Designing a nanobody against a plasmid stabilization system protein

Our target is a plasmid stabilization system protein from Planctomycetia, with this sequence: MDVRYAKEVRDDLLVSMAWLDERCVGLGDELETEFYAAVSVVQERPYSFASDHTGYRPSRLRRFTAVLYYRIESDIIVVMGLFVGGRDVSRLQDRGEP

Our starting nanobody, numbered sequentially along its chain, is this: QVQLVETGGGLVQPGGSLRLSCTASGFLISDASMNWVRQAPGKGLEWLSSISFLFGLALYADSVKGRFTISRDNAKNTLYLQMNSLQPDDTAVYFCAKRDRSGGYYRLDYWGQGTQVTVSS

The predicted pose of the binder on its target:
């Protein structure tokens, strides 16, 4: 299934990658790799993660205490955000419909 | 086989600018995290900047933030480092390096031969 990214996802990754690299150079790249792998899983099995009460579908990354949120729209996966380290996900409400 | 070739080094005056190039073969730079690293005379390796594979996100060491800009041209398979406001302590051999995505933590598995940058009045 084709994937599109909300404009905020670039900033989600950049902030989290920079924060991790301040702790250990290279951890940012590992986060991006895990994010890409998680998107690939969603592309193969887009309905395997149920919508929650927000209308978005959470998919947990294997590492980094991180959650990928997406929705399915007309056979397109729309990645809505990435939240790392227990960061507040309330900002998803500002990025479009659930 | 993976190859990285740096060019664009040279002698510049303090406050000057240089643009380094790194031409890659044997892989697509759009598929890899690409890095710039330098080694000043008698010093260890210093990581400077990276550009991520997925969105081309640029990250910088504090020592070069605001002065150096990493970029890439995927069609030419070439990584760039624009260096502005150069100072004598930027004198070093500059390397581009590729991370192996399967490797885990920071592991720069492939390196170029380096290009010398000398900043001197």
């Amino acid at each position: 299934m084709d994937v599109r990214y909300a404009k905020e996802v670039r900033d989600d990754l950049l902030v989290s990658m920079a924060w991790l690299d301040e702790r250990c150079v290279g951890l940012g790249d590992e986060l991006e790799t895990e994010f890409y792998a998680a998107v690939s899983v969603v592309q193969e099995r887009p309905y395997s993660f149920a919508s929650d009460h927000t209308g978005y579908r959470p998919s947990r990354l294997r590492r980094f205490t991180a959650v990928l949120y997406y929705r399915i729209e007309s056979d397109i996966i729309v990645v809505m955000g990435l939240f790392v380290g227990g960061r507040d996900v309330s900002r998803l409400q500002d990025r479009g419909e659930p | 086989q993976v190859q990285l070739v740096e060019t664009g080094g040279g002698l510049v005056q303090p406050g000057g600018s240089l643009r380094l190039s790194c031409t890659a073969s044997g892989f697509l730079i759009s598929d890899a995290s690409m890095n710039w690293v330098r080694q000043a005379p008698g010093k260890g390796l210093e990581w400077l900047s990276s550009i991520s594979f997925l969105f081309g996100l640029a990250l910088y060491a504090d020592s070069v933030k605001g002065r150096f800009t990493i970029s890439r041209d995927n069609a030419k398979n070439t990584l760039y480092l624009q260096m502005n406001s150069l100072q004598p302590d930027d004198t070093a051999v500059y390397f581009c390096a590729k991370r192996d995505r399967s490797g885990g933590y920071y592991r720069l598995d492939y390196w170029g031969q380096g290009t010398q940058v000398t900043v001197s009045s």

Every structure and binding change we discuss is a computer prediction rather than a measurement.

The first mutant, p.Arg99Thr, is predicted to underperform the starting nanobody, our working design. Arg99, in the binder's CDR3 loop, lies against the target's Asp29 and forms a salt bridge with it. Threonine is short and uncharged, so losing that pairing is a plausible cause, although the mutant cannot be placed reliably on the target. We keep arginine.

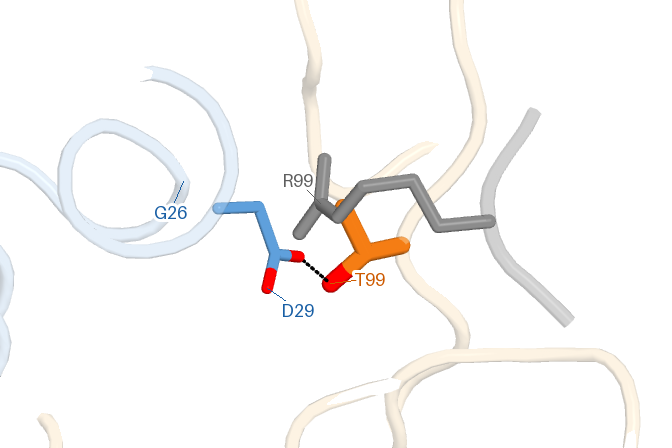
Here is p.Arg99Thr near target Gly26 and Asp29, with the old side chain gray, the new one orange and target residues blue. In every panel, a dashed line is a polar contact in that particular model; the text goes by what most predictions agree on, which may be fewer bonds.

Next, p.Phe53Pro together with p.Leu57Ile lowers predicted binding sharply. Both positions are in CDR2. Phe53 rests against the target's Glu32, Thr33 and Tyr36 and makes a backbone hydrogen bond to Glu32, while Leu57 covers target Arg10, Leu13 and Leu14. Proline restricts the backbone, and isoleucine moves a branch closer to it. With no dependable model of the complex, this mutant alone cannot tell us which matters.

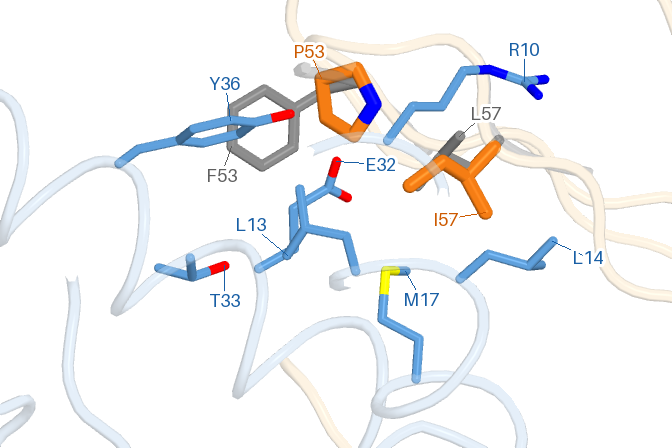
We see p.Phe53Pro and p.Leu57Ile with target Arg10, Leu13, Leu14, Glu32, Thr33 and Tyr36.

Consider p.Phe53Pro by itself, which also greatly worsens predicted binding. Proline is therefore enough to do the damage, and the fit against target Glu32, Thr33 and Tyr36 gives way to an uncertain placement. Its ring locks a backbone angle and removes the amide hydrogen, so we may infer that it disturbs the shape of CDR2.

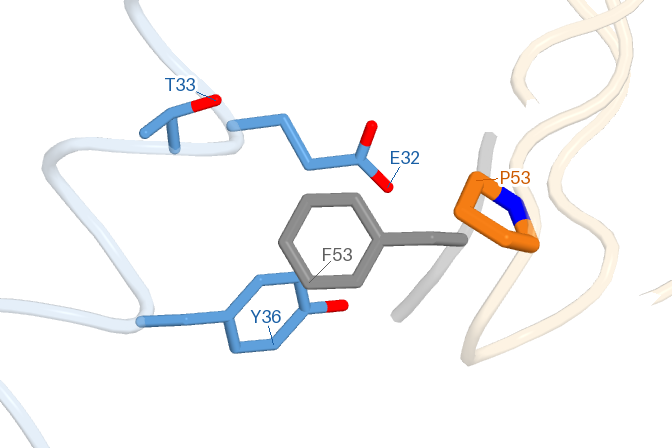
This is p.Phe53Pro beside target Glu32, Thr33 and Tyr36.

As long as p.Phe55Val and p.Leu57Gln are both included, the binder is expected to fall far short of the working design. Phe55 sits among the target's Tyr5, Arg10, Leu13 and Phe35, and Leu57 continues that largely hydrophobic contact. No clear binding arrangement emerges for the mutant. Valine may be too short, or glutamine too polar beside the target's leucines.

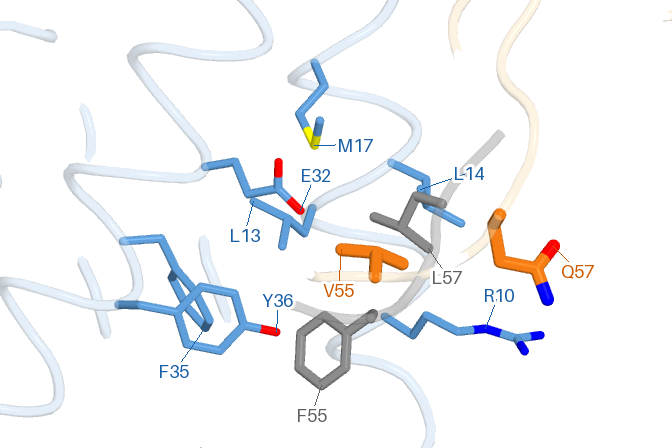
Target Arg10, Leu13, Leu14 and Phe35 appear around p.Phe55Val and p.Leu57Gln.

If the binder is given p.Leu54Trp and p.Phe55Arg, it is predicted to bind far worse. Leu54, also in CDR2, nestles against target Glu32, Phe35 and Tyr36, where tryptophan may be too bulky. Arginine, meanwhile, would bring a charge into the greasy patch that Phe55 occupies, close to the target's Arg10. Both explanations are guesses, since the mutant's placement is unresolved.

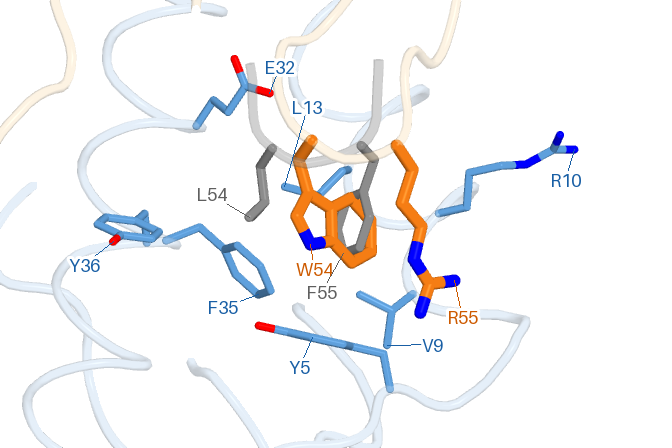
This view shows p.Leu54Trp and p.Phe55Arg with target Tyr5, Arg10, Leu13, Glu32, Phe35 and Tyr36.

The binder bearing p.Ile29Phe and p.Phe53Pro is predicted to stick to the target far less well than the working design. The binder's Ile29, in CDR1, has no consistent contact with the target, and we get no trustworthy picture of its replacement. Proline alone already causes a large loss, so we learn only that Phe29 does not rescue it.

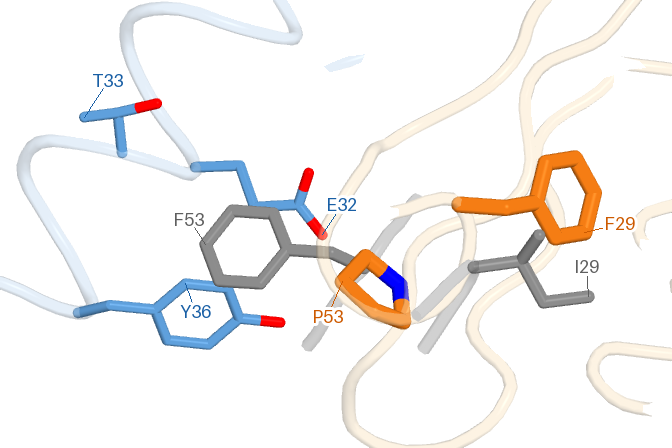
Here are p.Ile29Phe and p.Phe53Pro with target Glu32, Thr33 and Tyr36.

The mutant with p.Ser52His and p.Leu59Met underperforms the working design by a wide margin in predicted binding. In CDR2, Ser52 hydrogen-bonds to target Glu32, and Leu59 lies along a target helix at Leu14, Met17 and Ala18. Histidine adds bulk, while methionine trades a compact branch for a flexible chain. The modelled complex is too uncertain to separate their effects, and we carry neither forward.

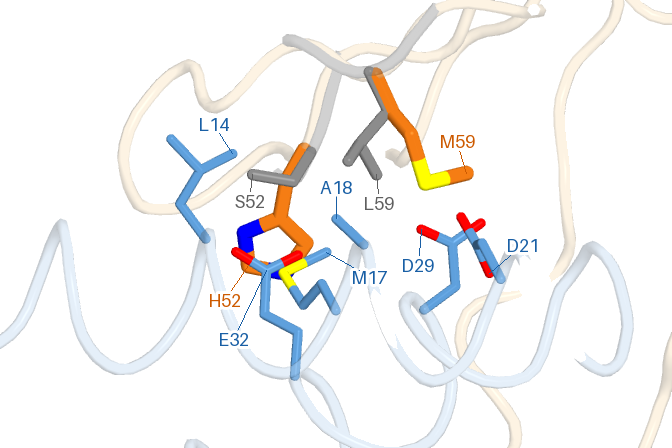
The mutant with p.Ser52His and p.Leu59Met is overlaid on the earlier design's pose, near target Leu14, Met17, Ala18 and Glu32.

Now p.Phe53Arg with p.Phe55Met keeps predicted binding about steady. Arg53 exchanges aromatic packing for a salt bridge to target Asp29 and a hydrogen bond to Thr33. Met55 still touches target Leu13 and meets Glu32, but leaves Tyr5, Arg10 and Phe35. Elsewhere, the binder's Leu57 gains target Met17, while losses include the hydrogen bond from its Ser33 to Asp29. The gains and losses seem to cancel, so the starting nanobody remains our working design.

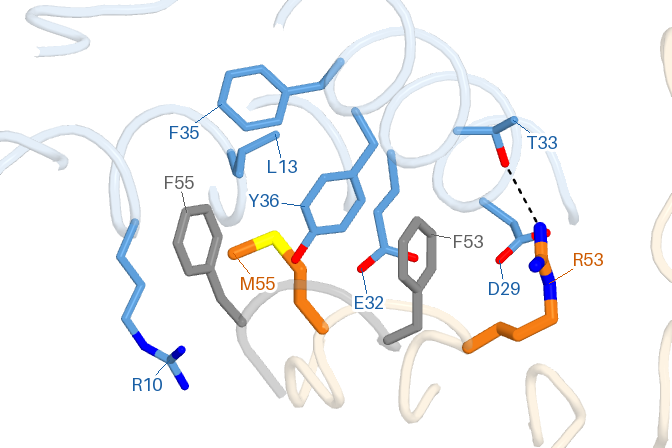
We see p.Phe53Arg and p.Phe55Met among target Leu13, Asp29, Glu32, Thr33 and Phe35.

Take p.Phe55Ile with p.Arg101Ser, a pair that greatly worsens predicted binding. Arg101, in CDR3, only grazes target Thr33 and Tyr36, whereas Phe55 is well engaged. That makes the shorter, branched isoleucine the likelier cause, but the substitutions are not tested apart and no reliable complex emerges.

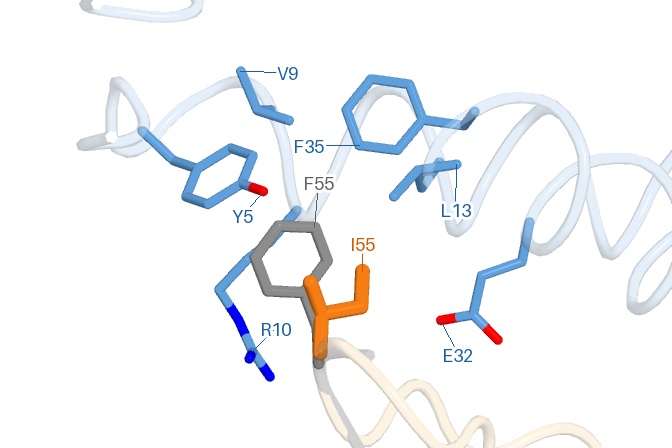
Here p.Phe55Ile is overlaid on the earlier design's pose, beside target Tyr5, Val9, Arg10, Leu13 and Phe35.

With p.Ser52His and p.Tyr105Arg included, the binder is expected to outbind the working design. His52 keeps serine's hydrogen bond to target Glu32 and adds packing against Met17 and Glu32. In CDR3, Tyr105 had a backbone hydrogen bond to target Glu30, while Arg105 makes no lasting contact.

The neighbors adjust too. The binder's Ser33 switches its hydrogen bond from target Asp29 to Glu32, its Asn35 picks up Asp29, and its framework Val37 meets target Val25, although Leu54 and Phe55 let go of target Tyr36 and Phe35, respectively. Histidine fared badly alongside Met59, so the accompanying substitution evidently matters. His52 and Arg105 both enter the working design.

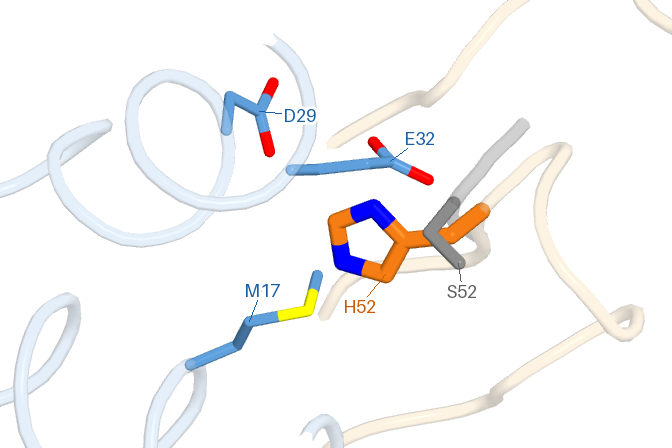
This is p.Ser52His with target Met17, Asp29 and Glu32.

If this binder is given p.Phe53Val, it is predicted to bind better. Phenylalanine was pressed against target Glu32 and Tyr36, and valine only brushes them. Next door, however, the binder's Leu54 gains target Leu13 and recovers Tyr36. Perhaps the smaller side chain lets its neighbor settle without imposing proline's backbone restriction. We carry Val53 forward.

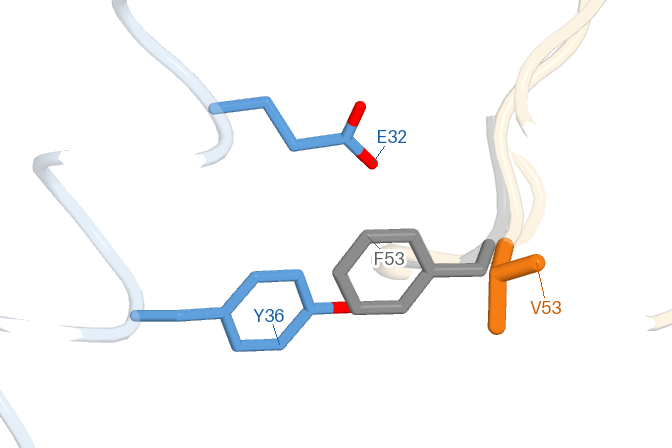
Target Glu32 and Tyr36 are drawn beside p.Phe53Val.

The binder bearing p.His52Ser is predicted to hold the target far more weakly than the working design. Serine still hydrogen-bonds to target Glu32, but the ring's packing on Met17 and Glu32 is gone and the binder shifts. Its Ser33 returns to target Asp29, and its Asn35 and Val37 lose their contacts with Asp29 and Val25. This reversal isolates histidine's contribution and suggests that the hydrogen bond alone is not enough. His52 stays.

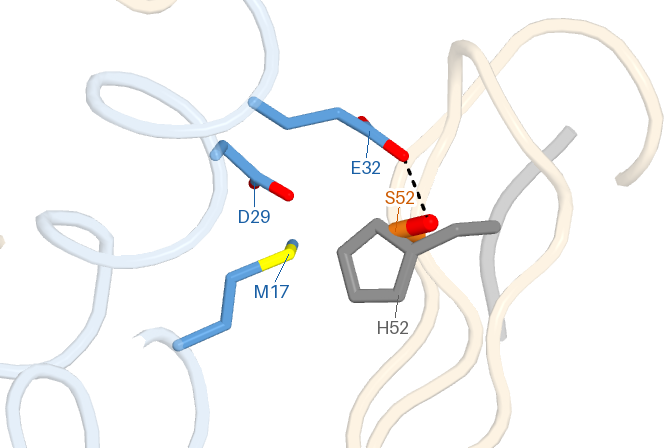
Here is p.His52Ser near target Met17, Asp29 and Glu32.

In predicted binding, the mutant with p.Leu54Phe and p.Phe55His trails far behind the working design. Leu54 now fits against target Leu13, Glu32, Phe35 and Tyr36, and Phe55 against Tyr5, Val9, Arg10 and Leu13. The mutant finds no convincing position. A ring at 54 may crowd the site, as we suspected for tryptophan, or histidine may be too polar at 55.

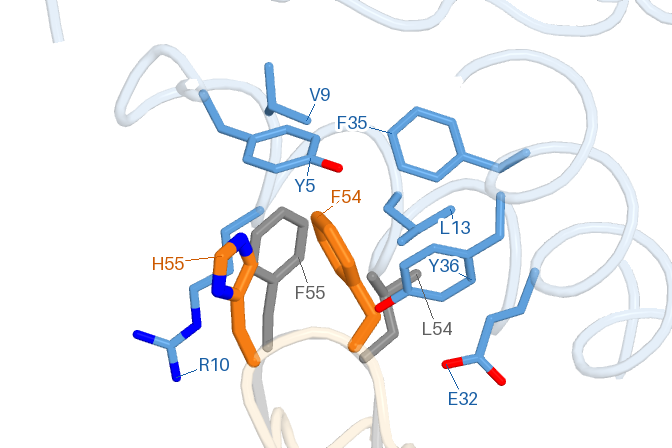
We see p.Leu54Phe and p.Phe55His with target Tyr5, Val9, Leu13, Glu32, Phe35 and Tyr36.

Here p.Tyr106Arg with p.Arg107Gly raises predicted binding. Before the change, Tyr106 in CDR3 has no persistent contact, and Arg107 lies across target Cys24, Val25, Gly26, Leu27 and Glu30. Afterward, Arg106 forms a salt bridge with Glu30, and Gly107 makes a backbone hydrogen bond to it. The gain comes even though the binder's Arg99 loses its own bridge to Glu30 and Arg106 touches the target's like-charged Arg63. Glycine's flexibility may help position the new arginine, but the credit belongs to the pair, and we keep both.

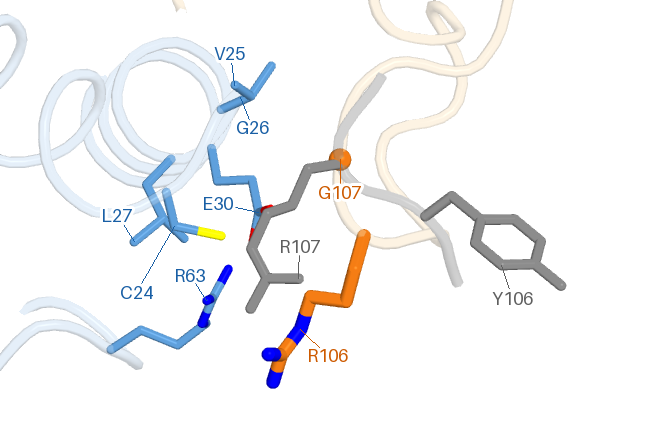
This view shows p.Tyr106Arg and p.Arg107Gly with target Cys24 through Leu27, Glu30 and Arg63.

Consider p.Leu57Phe with p.Arg99Glu, which makes predicted binding much worse. Leu57 still covers target Arg10, Leu13 and Leu14, while Arg99 lies against Asp29 and Glu30 and hydrogen-bonds to Thr33. We have no secure structure for the mutant, but glutamate would probably be repelled by that acidic stretch, and phenylalanine may not fit leucine's space. The working design is unchanged.

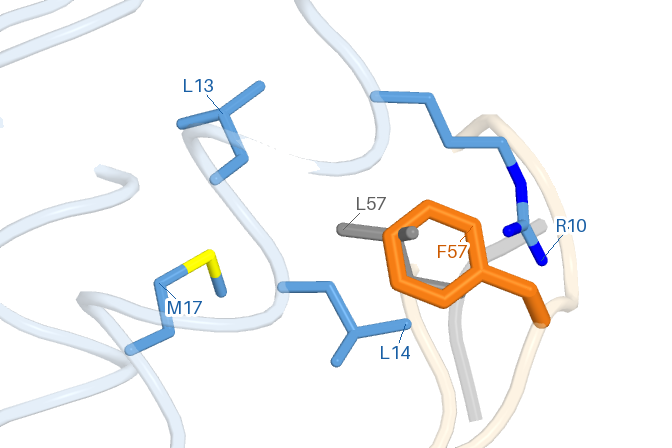
Here p.Leu57Phe is overlaid on the earlier design's pose, with target Arg10, Leu13, Leu14 and Met17.

With p.His52Ser introduced into the current background, the binder is expected to underperform the working design badly. Serine touches target Met17 but loses histidine's contacts with Glu32. The binder's Val53 gains a backbone hydrogen bond to Glu32, yet its Leu59 leaves target Leu14 and its Arg106 loses the bridge to Glu30. Again, histidine appears to support contacts well beyond its own, and we retain it.

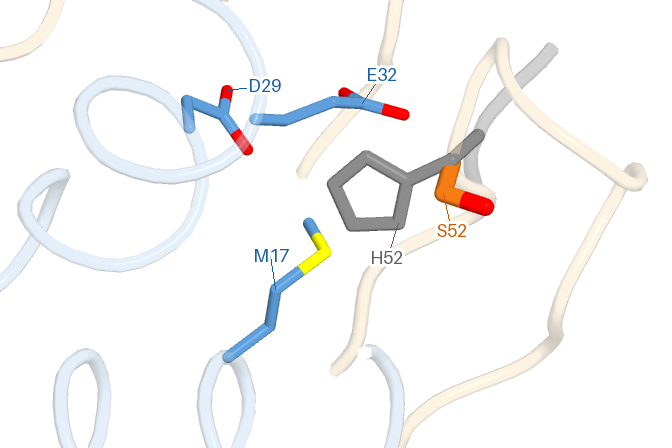
Target Met17, Asp29 and Glu32 are shown around p.His52Ser.

The best design overall carries p.Ser52His, p.Phe53Val, p.Tyr105Arg, p.Tyr106Arg and p.Arg107Gly. It is predicted to bind far better than the start, through a confidently modelled interface.

Its sequence is this: QVQLVETGGGLVQPGGSLRLSCTASGFLISDASMNWVRQAPGKGLEWLSSIHVLFGLALYADSVKGRFTISRDNAKNTLYLQMNSLQPDDTAVYFCAKRDRSGGRRGLDYWGQGTQVTVSS

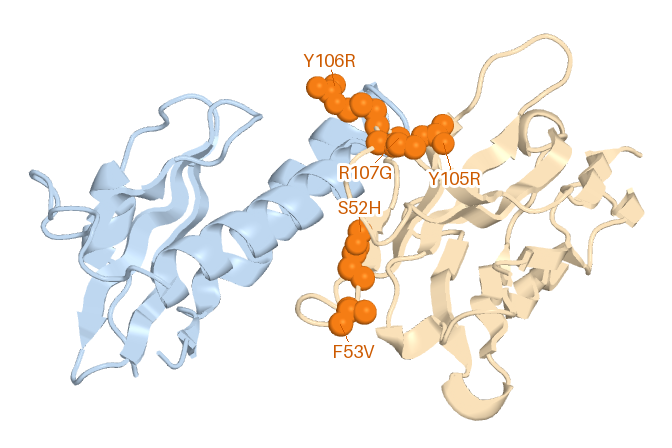
The whole final complex shows the target in pale blue and the binder in pale orange, with side chains that differ from the start as orange spheres.

So what does this target want? The predictions favor hydrophobic side chains in CDR2, with Leu54, Phe55, Leu57 and Leu59 covering the target's helical surface around Leu13, Leu14, Met17 and Phe35. They favor histidine at binder position 52, where it both packs and hydrogen-bonds to target Glu32, and, beside that histidine, valine over phenylalanine at 53.

For the target's acidic Asp29, Glu30 and Glu32, they favor polar and positive partners: the binder's Ser33 and Asn35, its Arg99, and its Arg106 paired with Gly107. The binder's Val37, Trp47 and Leu108 complete the modelled interface around target Val25.

The predictions argue directly against proline at binder position 53, threonine at 99 and a return to serine at 52. More tentatively, because these substitutions come only in pairs, they discourage an acid at 99, aromatic rings at 54, replacing the leucines at 57 and 59, and short branched or polar residues at 55, where flexible, hydrophobic methionine is tolerated alongside Arg53.